Mutating a minibinder against the S23 ribosomal protein

The target was the S23 ribosomal protein from the Parcubacteria group.

Target sequence: MEQIKNFWELEAWKKANVLAIEIYILTKNFPLEEKYGMISQLRRAATSVAANIAEGFSRYHYKDKIKFYYNGRGSASEVQSFIIFCKDIGFVDAKRALEIVGKYNEELRLLNGLINSISKQIS

Starting binder sequence: MSAAERKKLAKELGKELAKVFRELYAVAAARRRARRRGRSTRRHDRRLRRLMRRFRRLARRHAEAKGDPQIEGNLLRQMARMLRAFD

Folding the sequences together gives this model.
Amino acid sequence: MEQIKNFWELEAWKKANVLAIEIYILTKNFPLEEKYGMISQLRRAATSVAANIAEGFSRYHYKDKIKFYYNGRGSASEVQSFIIFCKDIGFVDAKRALEIVGKYNEELRLLNGLINSISKQIS
Amino acid sequence: MSAAERKKLAKELGKELAKVFRELYAVAAARRRARRRGRSTRRHDRRLRRLMRRFRRLARRHAEAKGDPQIEGNLLRQMARMLRAFD
Repeated sequence: MEQIKNFWELEAWKKANVLAIEIYILTKNFPLEEKYGMISQLRRAATSVAANIAEGFSRYHYKDKIKFYYNGRGSASEVQSFIIFCKDIGFVDAKRALEIVGKYNEELRLLNGLINSISKQIS
Repeated sequence: MSAAERKKLAKELGKELAKVFRELYAVAAARRRARRRGRSTRRHDRRLRRLMRRFRRLARRHAEAKGDPQIEGNLLRQMARMLRAFD
């Protein structure tokens, strides 16, 4: 099997990128008053997942890599928290919120796989 | 209050909750910056306390308008989680 050579080949990155697009589409329907509030916060957190995966992939040292993958994991959880908040205040319906949270659960699983793999290399 | 009136109230309260949440986030971030620079946080502390009281009142009213008492607790936990991220 060929070695992964580019960050965009990683399943964690591909899923993070698709999910960021979903967040952009979702937030188009938010109240305009949230342009620099919840819209901006959700979009920043969602794009940070993919950005941190790409940064971690590009780092040479495993201790540097794992720091970025942890940051990506934190950003994924941050999106979930904001989506739940948006559901509770009525910006996002419950069914759609559960779908998005569930998709981010899979992203967290992929990130944990990357972290665990790197952790074994550091020990 | 009619079902239509409750729905309209809940929508307006949701918008107010989002606004106060944004203000809480901004003040908490500013407070952390001041602390990291060795500056007084007294003004930020006062603003946070006022905003937290308003958020709690809005969360209660929103839960009542929605007819779901668990919404209040969920919203208060979300505020607390957000503020702890700035510790």

All structures and outcomes here were predicted computationally, and none was tested by experiment.

1. The first design put H62L+R81M+A85R into the starting binder, which could not be placed reliably enough to assign contacts. It ranked far better and became the working design. Binder R85 formed a salt bridge with target E78, despite lying near the positive target R44, while L62 grazed target D88 and I89, and M81 grazed target S81. Any of the three mutations could have settled the binding mode.

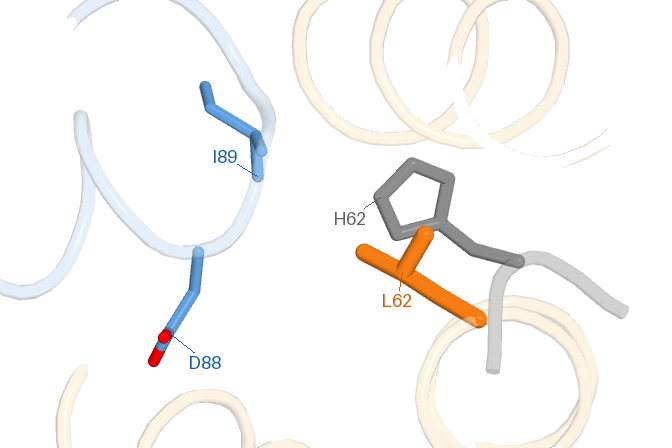
H62L beside target D88 and I89, with the old side chain gray, the new one orange and target residues blue. Throughout, dashed lines are the polar contacts of just the one model drawn; only those that persist from model to model count as bonds in the text.

2. A18V+Y25E+L62K changed A18, which rested on target F91, Y25, which hydrogen-bonded to target Q41, and the lightly engaged L62. The combination was computed to be strongly unfavorable. No dependable binding mode remained, so crowding by valine and poorly placed new charges were only possible explanations.

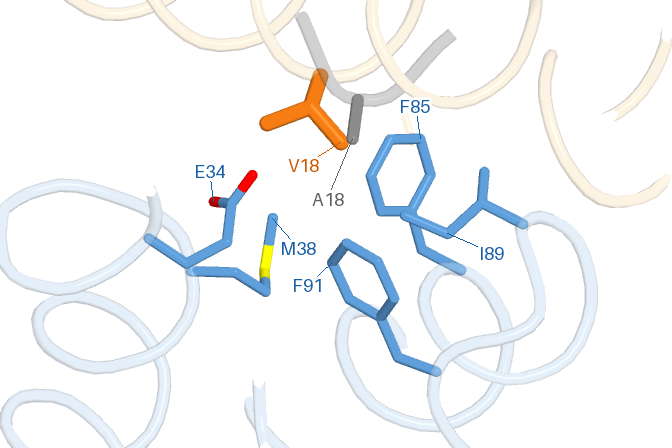
A18V among target E34, M38, F85, I89 and F91.

3. R22Y+F55L+L62N replaced R22, which lay against target E33 and formed a salt bridge with target E34, along with F55, which brushed target F85, and L62. This design ranked far worse. Its placement was uncertain, but removing a positive charge from beside two glutamates was a plausible cause.

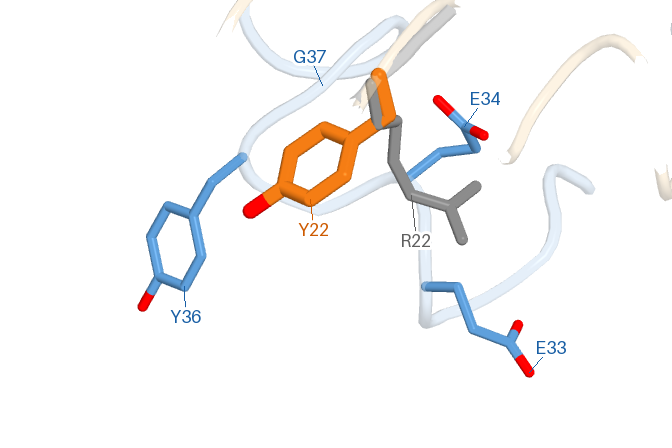
R22Y, overlaid on the earlier design's pose, with target E33, E34, Y36 and G37.

4. In E12K+Q78A+F86Y, only Q78 had held steady contacts, hydrogen-bonding to target S81 and leaning on target F82 and F85. The mutations were predicted to boost binding greatly and were carried forward. A78 kept both aromatic contacts, Y86 just reached target Q41, and K12 had no lasting partner. Binder M81 settled onto target S77 and E78, while Y25 exchanged its hydrogen bond for contact with target Y36. The small alanine may have let the third helix sit closer, although its effect was not isolated.

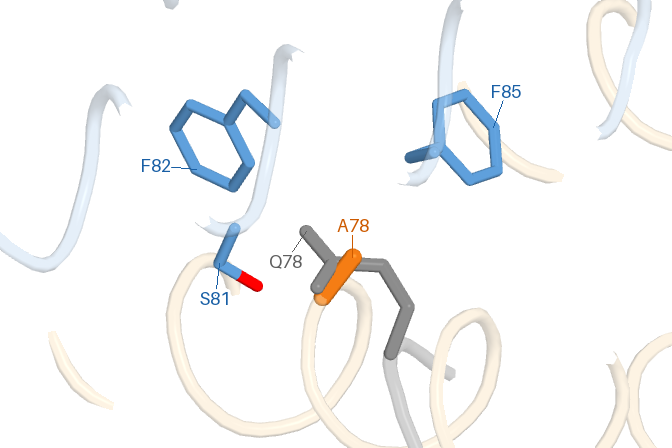
Q78A with target S81, F82 and F85.

5. Y25N+A26K+R85K altered Y25, lying on target Y36 and Q41, the unengaged A26, and R85, paired with target E78. The ranking hardly moved, and the working design stayed. N25 and K85 each hydrogen-bonded to target Q41, perhaps offsetting the lost packing and salt bridge.

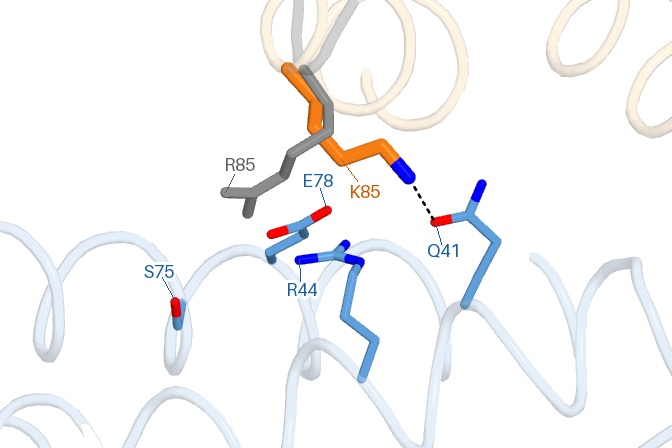
R85K near target Q41, R44, S75 and E78.

6. Y25T+A78Y+M81L changed Y25 again, together with A78, on target F82 and F85, and M81, on target S77 and E78. Predicted binding diminished sharply. Y78 touched both rings and target S81, but T25 and L81 had no steady partners, and binder F21 left target M38. The bulky tyrosine may have wedged the surfaces apart.

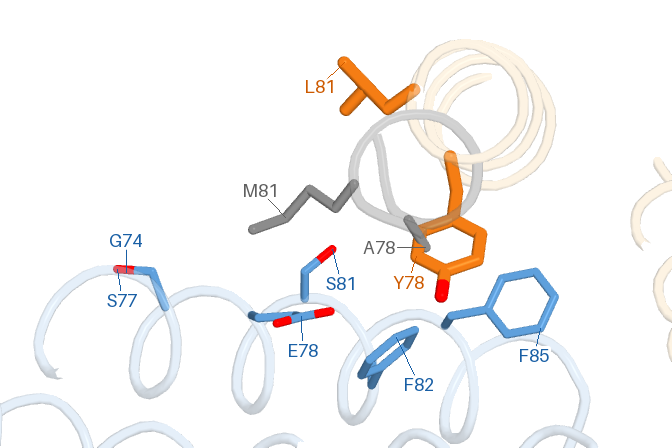
A78Y+M81L with target S77, E78, S81, F82 and F85.

7. F55A+L75F+Y86Q replaced two residues lying against target F85, plus Y86 at the edge of target Q41. The set was computed to be roughly neutral and was not kept. A55 and Q86 made no stable contact, while F75 held target F85 and binder L17 joined it. Binder K66 and D68 also gained polar links to target K87. These additions may have compensated for the missing ring at 55.

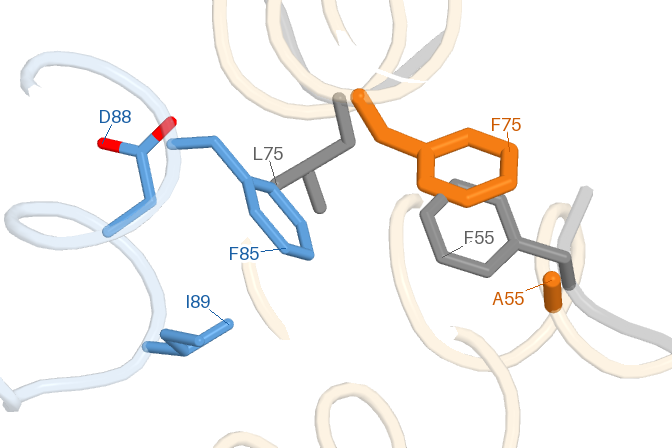
L75F+F55A beside target F85, D88 and I89.

8. R22M+F55L+L62R exchanged the binder residues facing target E33 and E34, target F85, and target D88 and I89, respectively. The result ranked far below the working design. R62 hydrogen-bonded to the target backbone at D88 and I89, but binder K66 lost its own backbone bond there. M22 shifted to target G37, M38 and Q41, again suggesting a cost to leaving the glutamates without a positive partner.

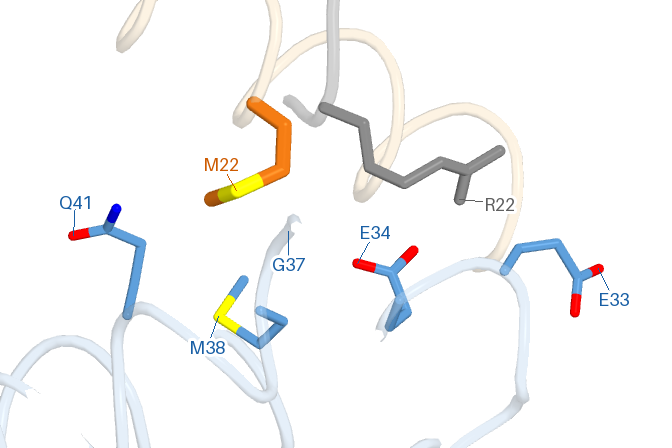
R22M with target E33, E34, G37, M38 and Q41.

9. L24M+Y25L+A29I changed Y25, on target Y36 and Q41, and two residues without regular target contact. It ranked better and became the working design. L25 fitted against target G37 and Q41, binder R22 also reached target G37, and Y86 now packed against target Q41 and hydrogen-bonded to it. Since M24 and I29 remained unengaged, a closer fit around the smaller leucine was a likely, though unproven, reason.

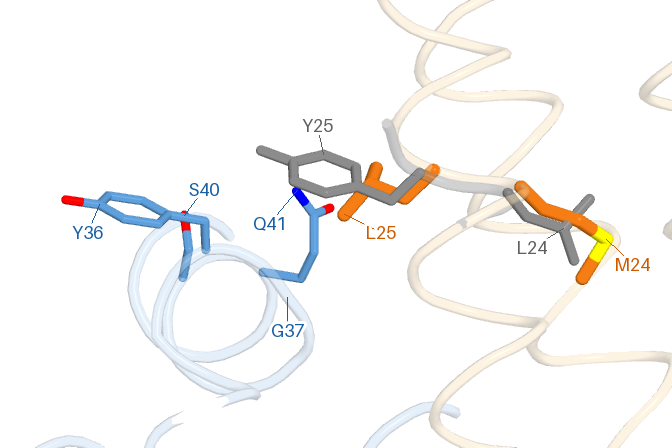
Y25L+L24M with target Y36, G37, S40 and Q41.

10. A18F+F55V+A78L replaced A18, which skimmed target E34, I89 and F91, and two residues touching target F85. It was computed to be highly unfavorable. F18 reached a broad hydrophobic patch on the target, including L32, M38 and F91, and L78 added target S81. However, binder R22 and L25 both slipped off target G37, suggesting that enlarging the alanines displaced the first helix.

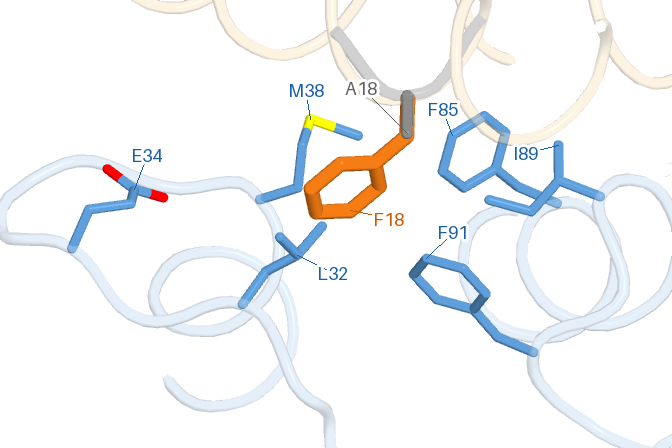
A18F among target L32, E34, M38, F85, I89 and F91.

11. I71E+L75F+R85A altered I71, against target D88, L75, against target F85, and R85, bridged to target E78. The design ranked worse. F75 widened its contacts, A85 lost the salt bridge, and E71 placed a negative charge beside target D88. Repulsion between those acids probably contributed.

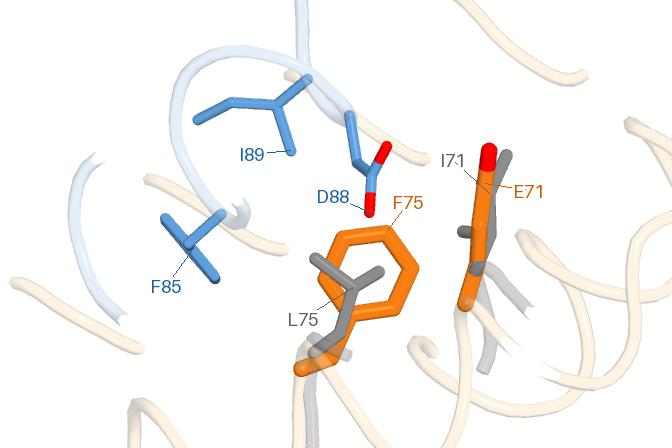
L75F+I71E beside target F85, D88 and I89.

12. F21V+F55I+R85M replaced F21, which spanned target M38 and F85, F55, also on target F85, and the salt-bridging R85. These mutations were predicted to diminish binding. V21 retained only target F85, I55 lost steady contact, and M85 lay against target R44. Thinner coverage of the hydrophobic patch seemed a reasonable explanation.

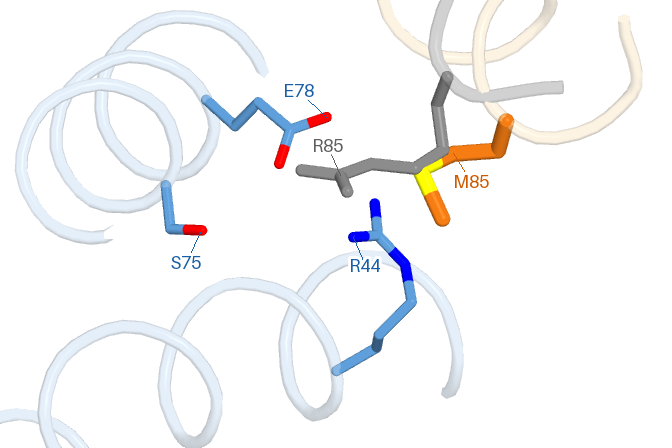
R85M near target R44, S75 and E78.

13. F21E+I71R+R77Q changed F21, on target M38 and F85, I71, on target D88, and R77, which brushed target S81. The ranking fell steeply. R71 formed a salt bridge with target D88 but approached the positive target K87. E21 put a carboxylate against target F85 and near target E34, probably incurring both a desolvation cost and repulsion.

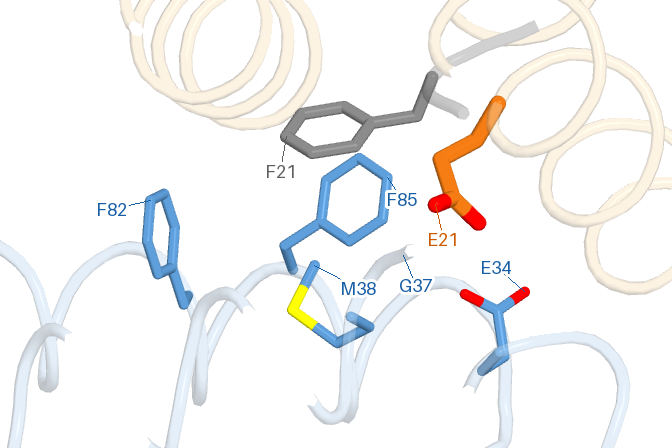
F21E among target E34, G37, M38, F82 and F85.

14. R22S+N74L+R85A replaced the arginines paired with target E34 and E78, plus N74, which touched target I84 and hydrogen-bonded to target D88. It ranked far worse. The binder could no longer be positioned with confidence, possibly because several polar anchors vanished together.

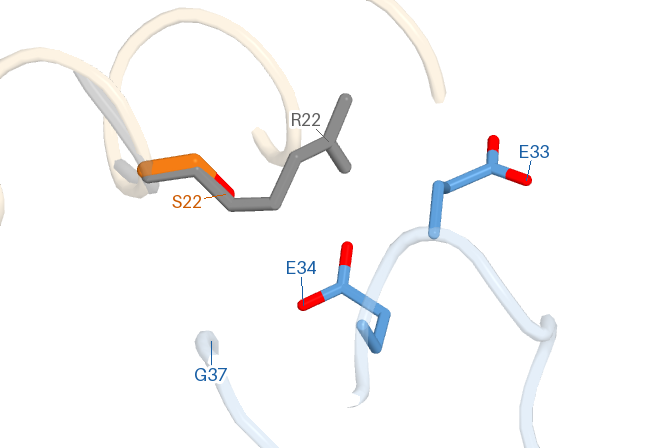
R22S, overlaid on the earlier design's pose, with target E33, E34 and G37.

15. K15R+R85A+D87Q changed R85, in contact with target R44 and E78, and two residues lacking steady partners. Predicted binding was essentially unchanged, and the working design was retained. A85 only grazed those target residues, and the backbone of binder A78 gained a hydrogen bond to target S81. The salt bridge thus looked dispensable, perhaps because repulsion from target R44 offset it. This pointed to the other mutations as the main liabilities in designs 11 and 14.

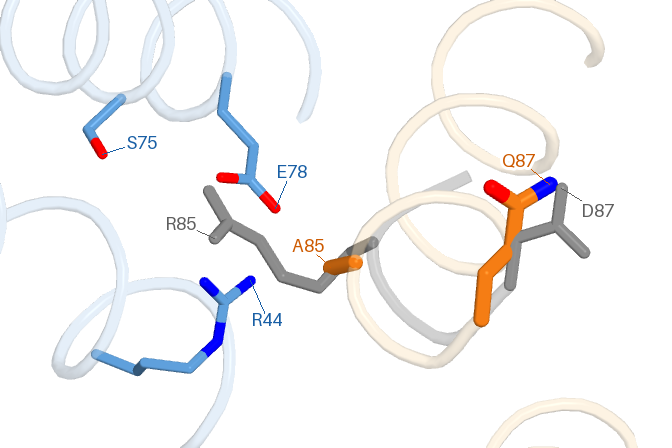
R85A+D87Q with target R44, S75 and E78.

16. A18Y+R22H+R85W replaced A18, at the fringe of target I89 and F91, and the arginines bridged to target E34 and E78. A large loss of binding was predicted. Y18 and H22 both hydrogen-bonded to target E33, and W85 lay on target R44, but both salt bridges were gone. Bulk at 18 or lost charge at 22 may have outweighed the new contacts.

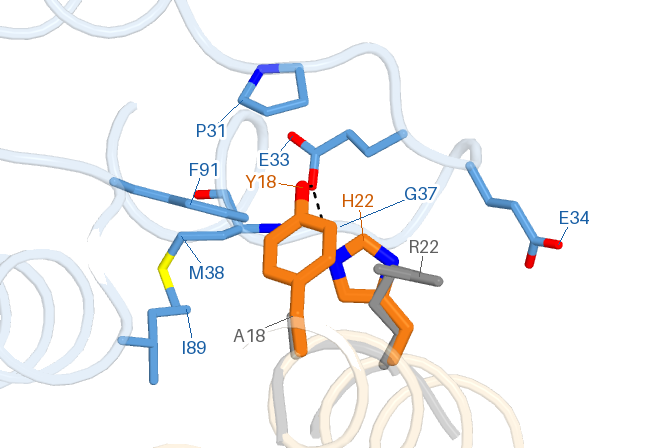
R22H+A18Y with target E33, E34, G37, M38, I89 and F91.

17. L62M+R77E+M82Y altered L62, loosely touching target D88 and I89, R77, near target S81, and M82, on target F82. It ranked far worse. M62 met target I89 and Y82 hydrogen-bonded to the backbone of target F82, while E77 had no stable partner. Binder L25, K66 and N74 each lost an interaction, hinting at a shifted fit, but the contacts did not clearly explain so large a drop.

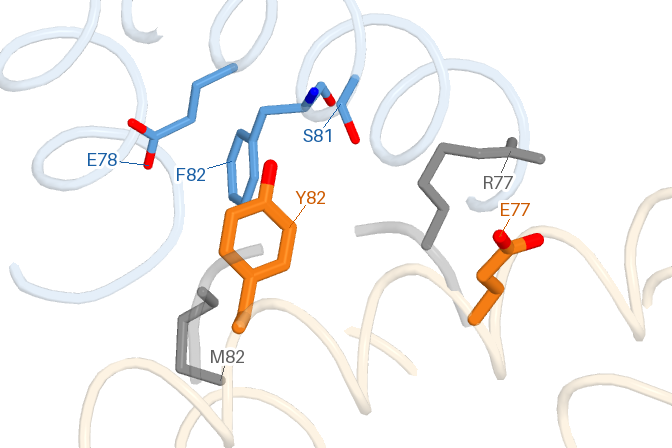
M82Y+R77E beside target E78, S81 and F82.

The best overall was design 9, which ranked far better than the start and carried E12K+L24M+Y25L+A29I+H62L+Q78A+R81M+A85R+F86Y.

Final binder sequence: MSAAERKKLAKKLGKELAKVFREMLAVAIARRRARRRGRSTRRHDRRLRRLMRRFRRLARRLAEAKGDPQIEGNLLRAMAMMLRRYD

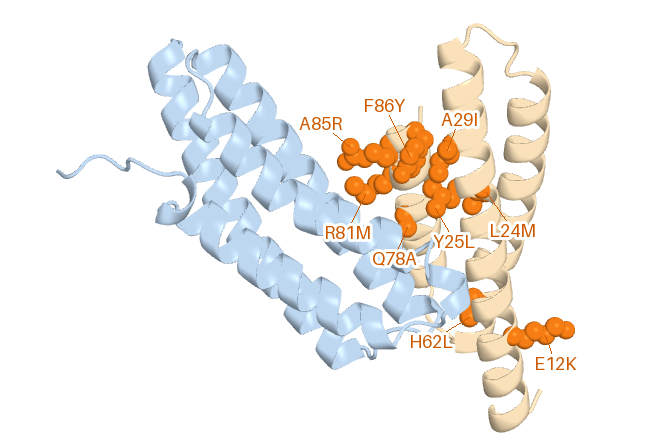
The final complex, with the target pale blue, the binder pale orange and side chains that differ from the start shown as orange spheres.

The predictions favored hydrophobic coverage of target M38, F82, F85 and I89, supplied by binder L17, F21, F55, L75 and M82, with a small alanine at 78. Around that core, they favored a positive R22 beside target E33 and E34, a compact L25 against target G37 and Q41, and M81 along target S77 and E78. Target D88 was met by an uncharged I71 and by hydrogen bonds from binder K66 and N74. Binder position 85 tolerated lysine or alanine, and F55 and Y86 could be replaced when L75F accompanied them.

Although the mutations were always judged in groups, the predictions disfavored designs that enlarged binder A18 or A78, replaced R22, shrank F21, or put a charge at 21 or 71. Extra local contacts generally did not help when established ones were lost elsewhere.